# An antibody Fv at the surface of SepF

The surface this antibody Fv covered on the cell division protein SepF, from unclassified Candidatus Altiarchaeales, centred on a lysine-rich helix, with hydrophobic side chains and a strand alongside.

Target sequence: MGVLDIFSGGKPGREEEIDINEFLEGISHVDEDTAKAWVEVMKLERAEDVDSITSKLEANNIVVIDISPMLKNKEGIKKSVMELKKVCLEIDGDIGRVSSHQIIAVPEGMRVRKS

Starting Fv: VH: QVQLPESGPRLVKPSETLSLTCSVSGESINNWVTERTWIRQHPGKGLEWIGNILRIVGTFYSPSLKTRLTISIDTSKNQFYLRLNSATAADTAVYYCARDLLLDPETDAVVYALAVWGQGTTVTVSS VL: DIVMTQSPLSLPVTPGEPASISCRSSQSLLNSNGNNRLDWYLQKPGQSPQLLIYLASRRFSGVPDRFSGSGSGTYFTLKISRVEAEDVGVYYCMQNVDDHYTFGQGTKVEIK

Folding the sequences together gives this model.
């Protein structure tokens, strides 16, 4: 499947929608054993998940966090995000908003910037 | 010292949109977990909660106003806004903006109490 | 929405005497974490409201210790141990246990 065919979606004949995830899977070829660090993609489903996210940051990884599972728990999400911000300050990392329900936390020496 | 001056037109004609700005100084509005709130007070009456925005979750509106009400935020200007469509004389009031305390400093409990208030701006809806 | 009912609506006071204001809610203000989501505010004449008490009993920074809050569930009390002239104004309770916050109708405190 070529790059242009990936953009053609599932419908013949004209402007077709593209499954970006399927496209990326089709062209991604990375030897995971050579990774110096990871970009971890995680969900915040409960307060205890902050500990797992913190462990990844302390191991010098970037974490992209989907908070949508906790949106009905306003108090819990406020507390979890404040805890993550404290962790990022302590390690000299950073935290930023990627989208309405996704945040990114970065380890020491990195900063989140919006261009 | 945090300040929350409200601004906008003092006089609004019926059926027009009432638009107010809360300008935040002394802190960054780029805090996703602080609730930014609008409150109004009709002449000679008590306080009425209008709604708020919690950036990480969304907006919450008084049921009586939600069909006409929009609250939004612009972090690049350090401001948040009230827009109330289809104004009537019943919307004449003093409008306040406020923000929460966020945490109890002793216990770290989450606190929604309105710790900082603007000075208020009077809006009259009249022909 | 949760209805908040204050009593009395008007409270004339003598300086140096105690004062007490009550607030009742149509539903419990106790959340799942054991916190009563009830605040008290004072609006002095010509001023914006100011926070006095949060979480039913916690005094906000800078509030004199003559102000105290108590209560749980559906009934709450604000007490002033010795009223001073600067304490005049309208006192409001507010609930924030739900997504839609509501104020009580206010209690006007004035010197007799």
């Amino acid at each position: 499947m070529g790059v242009l065919d990936i953009f053609s979606g599932g419908k013949p004949g004209r402007e077709e929608e593209i499954d970006i995830n399927e496209f990326l899977e089709g062209i991604s070829h990375v030897d995971e054993d050579t990774a110096k660090a990871w970009v971890e993609v995680m969900k915040l489903e409960r307060a205890e998940d902050v500990d797992s996210i913190t462990s990844k940051l302390e191991a010098n990884n970037i974490v992209v966090i989907d908070i949508s599972p906790m949106l009905k728990n306003k108090e819990g999400i406020k507390k979890s995000v404040m805890e993550l911000k404290k962790v990022c300050l302590e390690i000299d990392g950073d935290i930023g908003r990627v989208s309405s329900h996704q945040i990114i936390a970065v380890p020491e020496g990195m900063r989140v910037r919006k261009s | 010292q945090v300040q929350l001056p409200e601004s906008g037109p003092r006089l609004v004609k019926p059926s027009e949109t009432l638009s107010l700005t809360c300008s935040v100084s002394g802190e960054s509005i780029n805090n996703w977990v602080t609730e930014r709130t609008w409150i109004r007070q009709h002449p000679g009456k008590g306080l009425e909660w209008i709604g708020n925005i919690l950036r990480i979750v969304g907006t919450f509106y008084s049921p009586s106003l939600k069909t006409r009400l929009t609250i939004s935020i612009d972090t690049s200007k350090n401001q948040f806004y009230l827009r109330l469509n289809s104004a009537t004389a019943a919307d004449t009031a003093v409008y306040y903006c406020a923000r929460d305390l966020l945490l109890d400093p002793e216990t770290d409990a989450v606190v929604y109490a309105l710790a900082v208030w603007g000075q208020g701006t009077t809006v009259t809806v009249s022909s | 929405d949760i209805v908040m009912t204050q009593s009395p609506l008007s409270l004339p006071v003598t300086p140096g005497e105690p004062a007490s204001i009550s607030c009742r809610s149509s539903q419990s203000l106790l959340n799942s974490n054991g916190n009563n989501r009830l605040d008290w505010y004072l609006q002095k004449p010509g001023q914006s409201p100011q926070l006095l008490i949060y979480l039913a009993s916690r005094r906000f920074s800078g509030v004199p210790d003559r102000f105290s809050g108590s209560g749980s569930g559906t009934y709450f009390t604000l007490k002033i141990s010795r009223v001073e002239a600067e304490d005049v104004g309208v006192y409001y309770c507010m609930q924030n246990v739900d997504d839609h916050y509501t104020f009580g109708q206010g209690t006007k405190v004035e010197i007799k």

All structures and binding effects described here were computed, and none was measured. Residues are numbered sequentially along each chain, without an antibody numbering scheme. Each variant was built from, and compared with, the best design so far, called the baseline.

## The charged helix and its flanks

The first variant combined heavy-chain Leu54→Tyr / light-chain Tyr101→Phe. The leucine had rested against the target's Lys74 and Lys78, and the tyrosine had hydrogen-bonded to Lys74. Following these swaps, the Fv was predicted to bind more weakly. No reliable bound arrangement emerged. Phenylalanine lacks the hydrogen-bonding hydroxyl, and a ring at 54 may have crowded the lysines, so either could have been responsible.

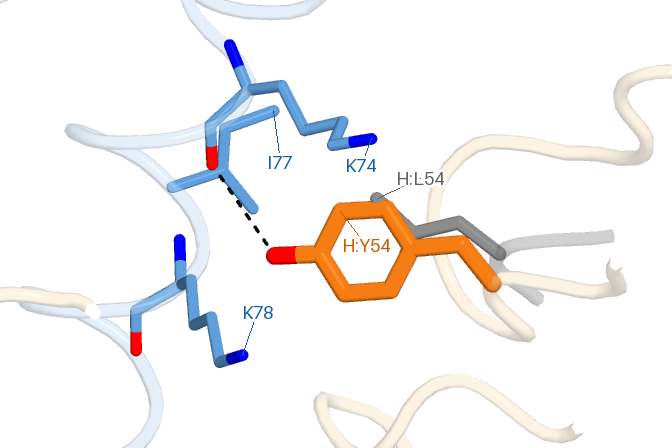
Heavy-chain Leu54→Tyr near target Lys74, Ile77 and Lys78, with the old side chain gray, the new one orange and target residues blue. These views use one predicted model apiece and draw its polar contacts as dashes; the text counts only contacts that most of the models share.

Heavy-chain Asp108→Glu lengthened a residue that had made a backbone hydrogen bond with the target's Lys79. The predicted outcome was no real change in binding. The glutamate only grazed target Lys79 and Lys86, suggesting that the original bond contributed little.

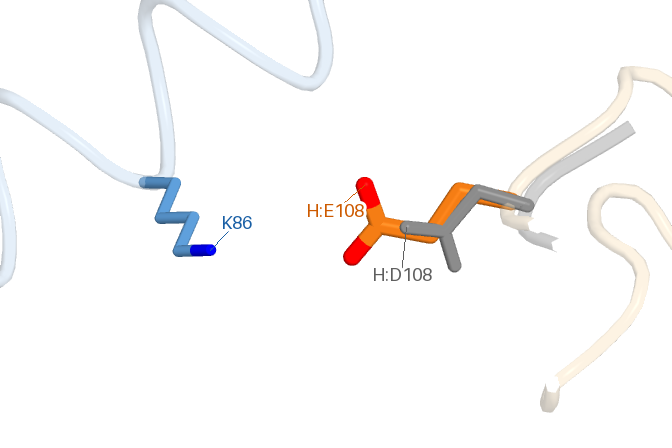
Heavy-chain Asp108→Glu beside target Lys86.

Heavy-chain Asp100→Leu / Asp108→Ser replaced the salt-bridge partner of the target's Lys78 along with that same link to Lys79. Under these swaps, predicted affinity went down sharply, and the complex could not be modelled with confidence. Removing two acids facing a basic helix plausibly cost electrostatic attraction.

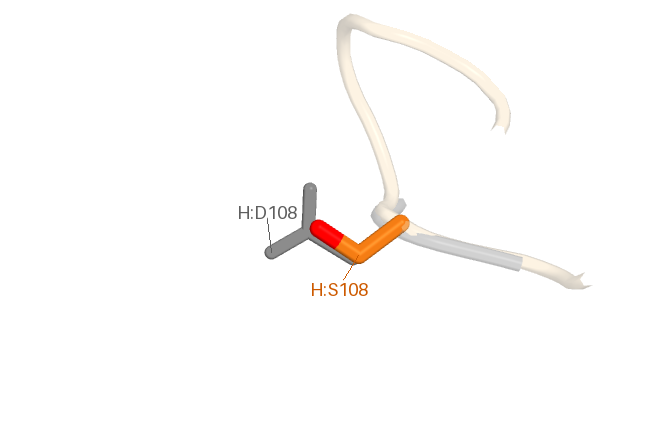
Heavy-chain Asp108→Ser, with the variant laid onto the earlier design's pose and no target residue close enough to draw.

The next change was heavy-chain Leu102→Tyr / light-chain Asn33→Lys, at residues that had respectively packed against the target's Met82 and hydrogen-bonded to its Glu75. The modelled hold became much looser, with no dependable pose. The ring may have fitted poorly, or the added positive charge may have been unwelcome near the target's lysines.

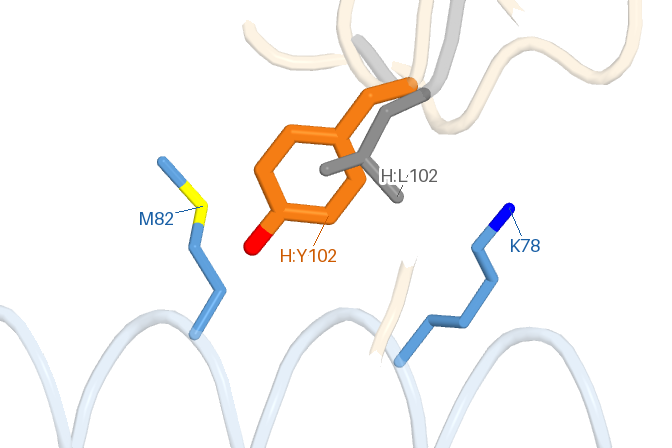
Heavy-chain Leu102→Tyr with target Lys78 and Met82.

In heavy-chain Arg55→Tyr / Leu103→Lys, the old arginine had made a backbone hydrogen bond with the target's Arg97, close to its like charge, and the leucine had touched target Met82. This Fv was predicted to bind far more weakly. Its placement was uncertain, but lysine seemed a poor partner for methionine on an already positive surface. The tyrosine's share was unknown.

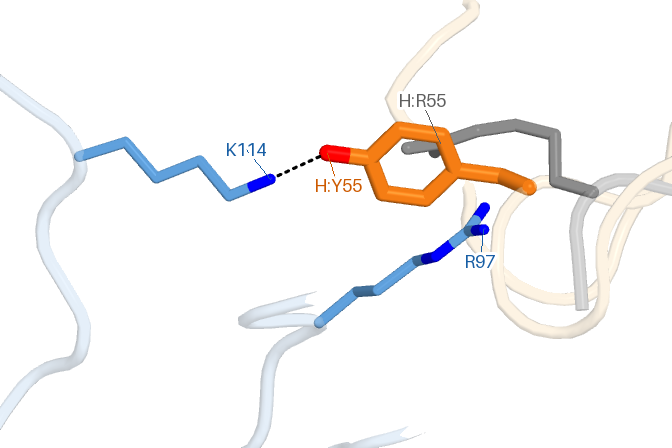
Heavy-chain Arg55→Tyr near target Arg97 and Lys114.

## Around target Lys78 and Met82

Heavy-chain Leu103→Tyr put a ring in place of that leucine against the target's Met82. The computed outcome was essentially unchanged binding. Tyrosine kept the packing, and heavy-chain Asp108 gained a salt bridge to target Lys79. Position 103 apparently had room for an aromatic side chain.

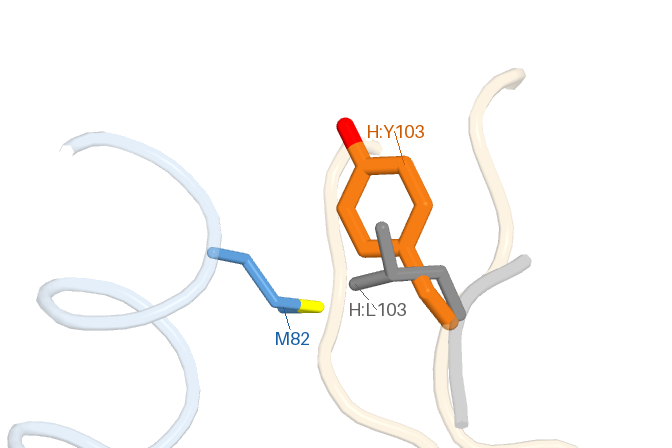
Heavy-chain Leu103→Tyr against target Met82.

Heavy-chain Asp100→Gly removed the side chain that had paired with the target's Lys78. Under this swap, expected affinity fell steeply, and no convincing pose remained. As a lone swap, it showed that the position mattered, probably through its charge, though glycine may also have loosened the loop.

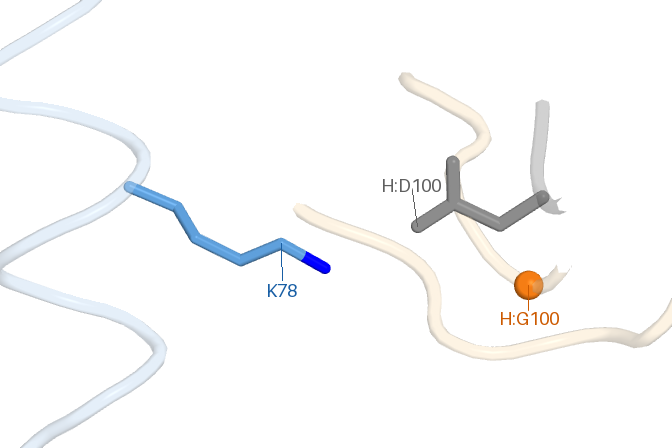
Heavy-chain Asp100→Gly near target Lys78.

Heavy-chain Asp100→Glu / light-chain Arg37→Lys altered the salt-bridge partners of the target's Lys78 and Glu75, respectively, while preserving their charges. The predicted hold became much tighter, and this variant became the baseline. Both bridges persisted. Glutamate's extra methylene may have let it meet the lysine more comfortably, although this pair alone could not assign the credit.

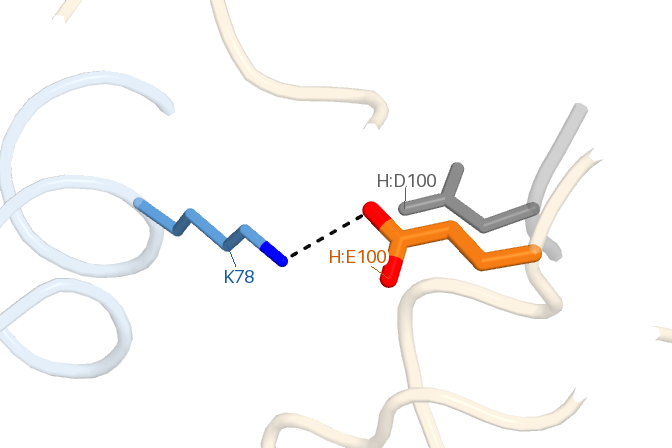
Heavy-chain Asp100→Glu with target Lys78.

Next came heavy-chain Leu102→Ile / Asp108→Ser. In the new baseline, the leucine had contacted the target's Lys78 and Met82, while the aspartate only brushed Lys79. Following these swaps, the Fv was expected to bind more weakly. Isoleucine reached only Met82, and serine stayed marginal. Heavy-chain Glu35 and Val57 also lost their packing against target Lys78 and Leu71, respectively. Branching nearer the backbone at 102 may have disturbed the fit, though the lost charge could also have counted.

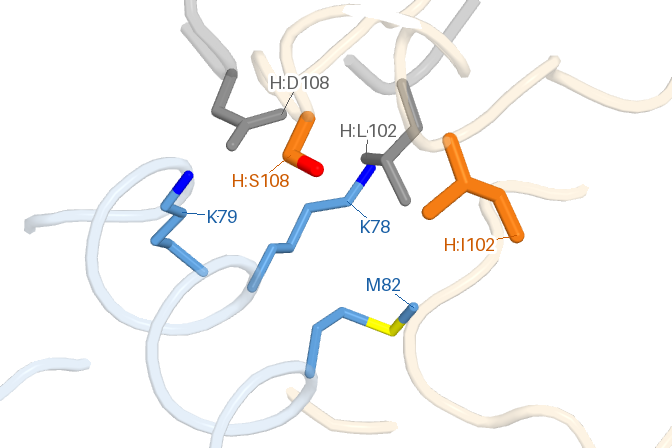
Heavy-chain Leu102→Ile / Asp108→Ser with target Lys78, Lys79 and Met82.

Heavy-chain Leu103→Tyr / Val110→Ile enlarged one residue lying on the target's Met82 and another lying on its Glu75 and Lys79. The predicted outcome was a gain in binding, and both swaps entered the baseline. Tyrosine retained Met82, while isoleucine added contact with Lys78. Heavy-chain Asp108 again bridged to target Lys79, and heavy-chain Val33 lost touch with Met82. Since the tyrosine alone had been neutral earlier, isoleucine was the likelier contributor, perhaps by covering more of the lysines' hydrocarbon stems.

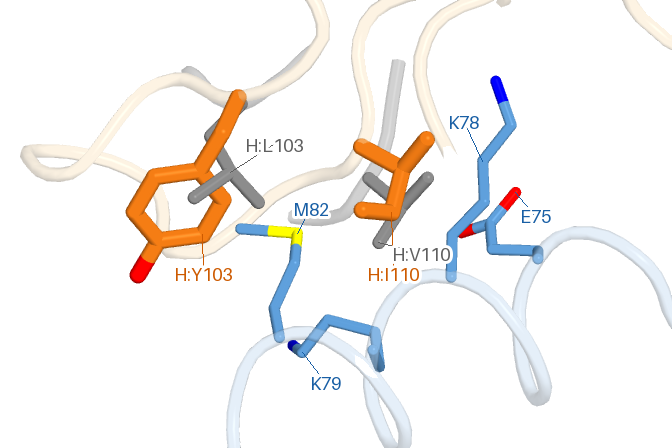
Heavy-chain Val110→Ile / Leu103→Tyr with target Glu75, Lys78, Lys79 and Met82.

## The strand at target Arg97

Heavy-chain Arg55→Gln neutralized the residue that had made a backbone hydrogen bond with the target's Arg97 while sitting near its positive charge. Under this swap, predicted affinity went up, and the baseline took on the glutamine. The hydrogen bond survived, heavy-chain Ile56 now packed against Arg97, and heavy-chain Asn31 gained a backbone hydrogen bond with target Lys85. Relief of repulsion probably let the loops settle closer. The earlier tyrosine had also removed this charge, but it was bulkier and came paired with a lysine at 103.

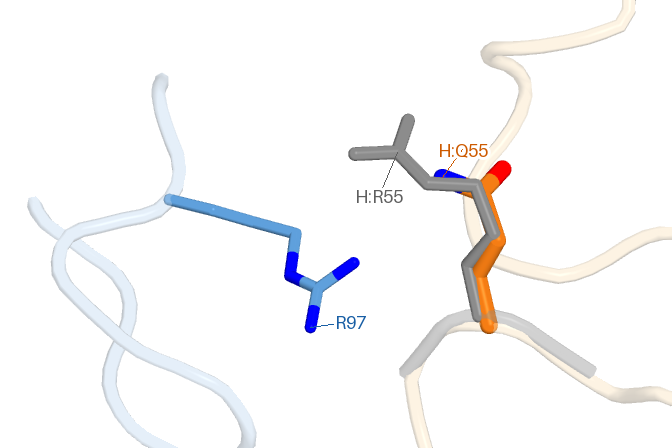
Heavy-chain Arg55→Gln beside target Arg97.

## Along the helix, from target Lys74 to Met82

Light-chain Lys37→Arg restored the original residue where lysine had paired with the target's Glu75. The modelled hold was neither tighter nor looser, so lysine stayed. Arginine kept the bridge, although heavy-chain Val57 lost contact with target Ile77 and heavy-chain Tyr112 lost its hydrogen bond to Glu75. Either base seemed adequate, pointing to heavy-chain Glu100 as the main source of the earlier large gain.

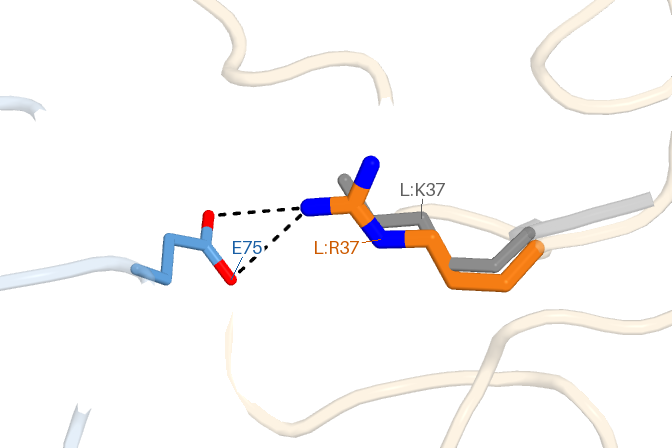
Light-chain Lys37→Arg with target Glu75.

Heavy-chain Glu100→Asp / Leu102→Val shortened the residues that had bridged to the target's Lys78 and packed on its Met82. Following these swaps, the Fv was predicted to bind much more weakly. Aspartate kept the bridge, but valine hardly reached Met82. Heavy-chain Val33 regained that methionine, while heavy-chain Asn31 lost its bond to target Lys85. Reach may have mattered at both swapped positions.

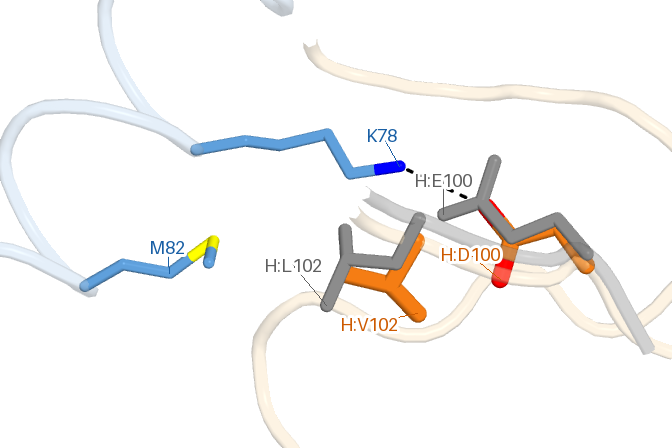
Heavy-chain Glu100→Asp / Leu102→Val with target Lys78 and Met82.

Heavy-chain Asp108→Glu returned, now that the aspartate had both a backbone hydrogen bond and a salt bridge with the target's Lys79. The computed outcome was no real change in binding. Glutamate kept only the hydrogen bond, suggesting that this bridge was dispensable.

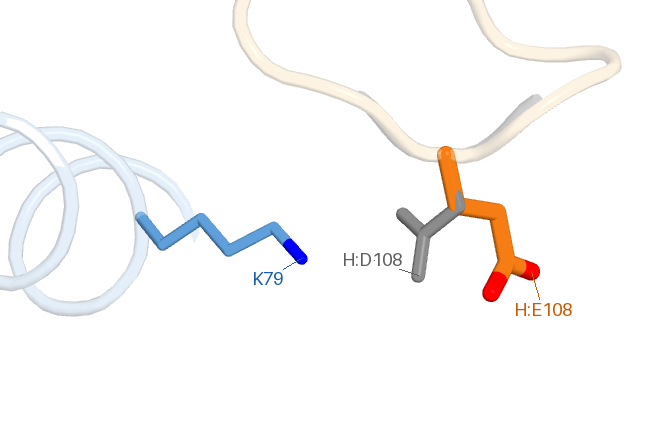
Heavy-chain Asp108→Glu beside target Lys79.

Heavy-chain Tyr103→Trp / light-chain Asn33→Tyr replaced a ring on the target's Met82 and a hydrogen-bond partner of its Glu75. Under these swaps, predicted affinity held steady. Tryptophan stayed on Met82, the new tyrosine leaned against Glu75, and heavy-chain Asp108 lost its bonds to target Lys79. Both sites seemed to accept bulk, though opposing effects could have cancelled.

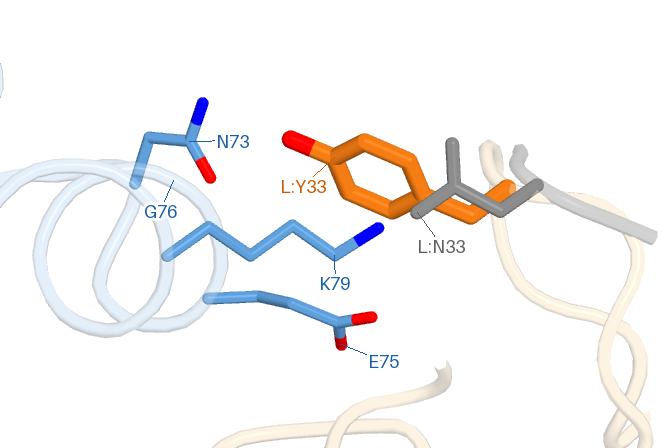
Light-chain Asn33→Tyr among target Asn73, Glu75, Gly76 and Lys79.

Heavy-chain Leu102→Tyr / Asp108→Ser changed the leucine on the target's Met82 and the aspartate bonded to its Lys79. The expected hold became far looser. Neither new residue kept a stable contact. Heavy-chain Tyr103 also left Met82, and heavy-chain Asn31 and Trp32 lost target Lys85. New packing, including heavy-chain Val33 and Ile110 against Met82, did not compensate. Because bonds to Lys79 had seemed expendable, a misfitting ring at 102 was the likelier cause, though serine was never tested alone.

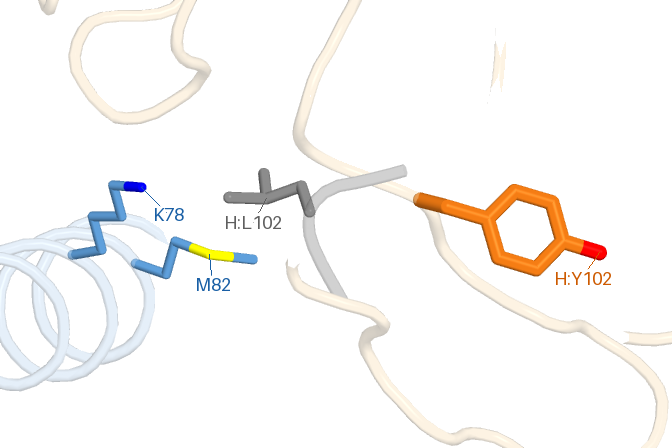
Heavy-chain Leu102→Tyr near target Lys78 and Met82.

Light-chain Asp99→Gln neutralized a residue that had formed a salt bridge with the target's Lys74. Following this swap, the Fv was predicted to bind about as strongly as before. Glutamine made only glancing contact, perhaps tolerated because heavy-chain Glu35 already supplied that lysine with a counter-charge.

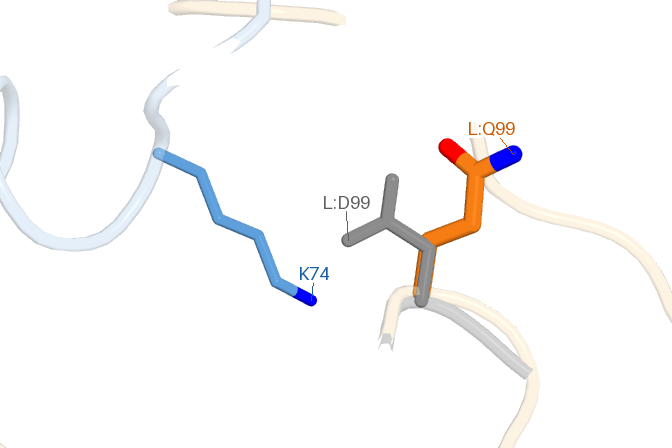
Light-chain Asp99→Gln beside target Lys74.

## The whole interface

The best design carried heavy-chain Arg55→Gln / Asp100→Glu / Leu103→Tyr / Val110→Ile and light-chain Arg37→Lys. Its interface was modelled with confidence, and it was predicted to bind far more strongly than the starting Fv.

Final Fv: VH: QVQLPESGPRLVKPSETLSLTCSVSGESINNWVTERTWIRQHPGKGLEWIGNILQIVGTFYSPSLKTRLTISIDTSKNQFYLRLNSATAADTAVYYCARELLYDPETDAIVYALAVWGQGTTVTVSS VL: DIVMTQSPLSLPVTPGEPASISCRSSQSLLNSNGNNKLDWYLQKPGQSPQLLIYLASRRFSGVPDRFSGSGSGTYFTLKISRVEAEDVGVYYCMQNVDDHYTFGQGTKVEIK

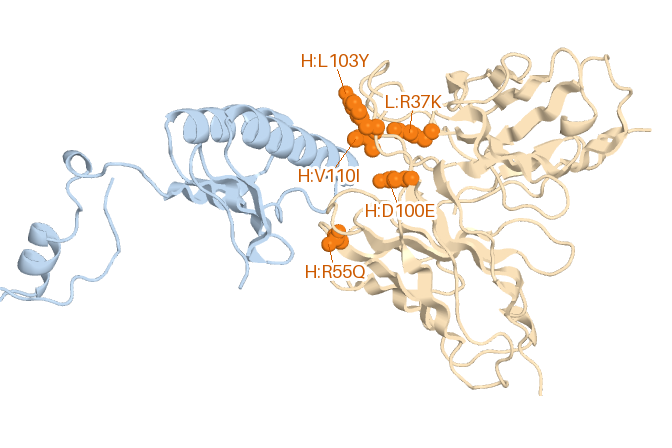
The final complex, with the target pale blue, the binder pale orange and side chains that differ from the start as orange spheres.

The predictions favored an acid at heavy-chain 100, preferably glutamate, facing the target's Lys78, and neutral glutamine at heavy-chain 55 beside target Arg97. For packing along the helix, they favored leucine at heavy-chain 102 and probably isoleucine at 110. Heavy-chain 103 accepted leucine or an aromatic ring against target Met82, and light-chain 37 accepted either lysine or arginine opposite Glu75. Heavy-chain Trp32, Val33, Glu35 and Ile56 also carried the modelled interface but were never varied. The salt bridges from heavy-chain 108 and light-chain 99 appeared optional.

The predictions argued most clearly against removing the acid at heavy-chain 100 or leaving a positive charge beside target Arg97. On the weaker evidence of paired swaps, they also discouraged replacing heavy-chain Leu102, putting serine at heavy-chain 108, introducing lysine at heavy-chain 103 or light-chain 33, and altering heavy-chain Leu54 and light-chain Tyr101 together around target Lys74.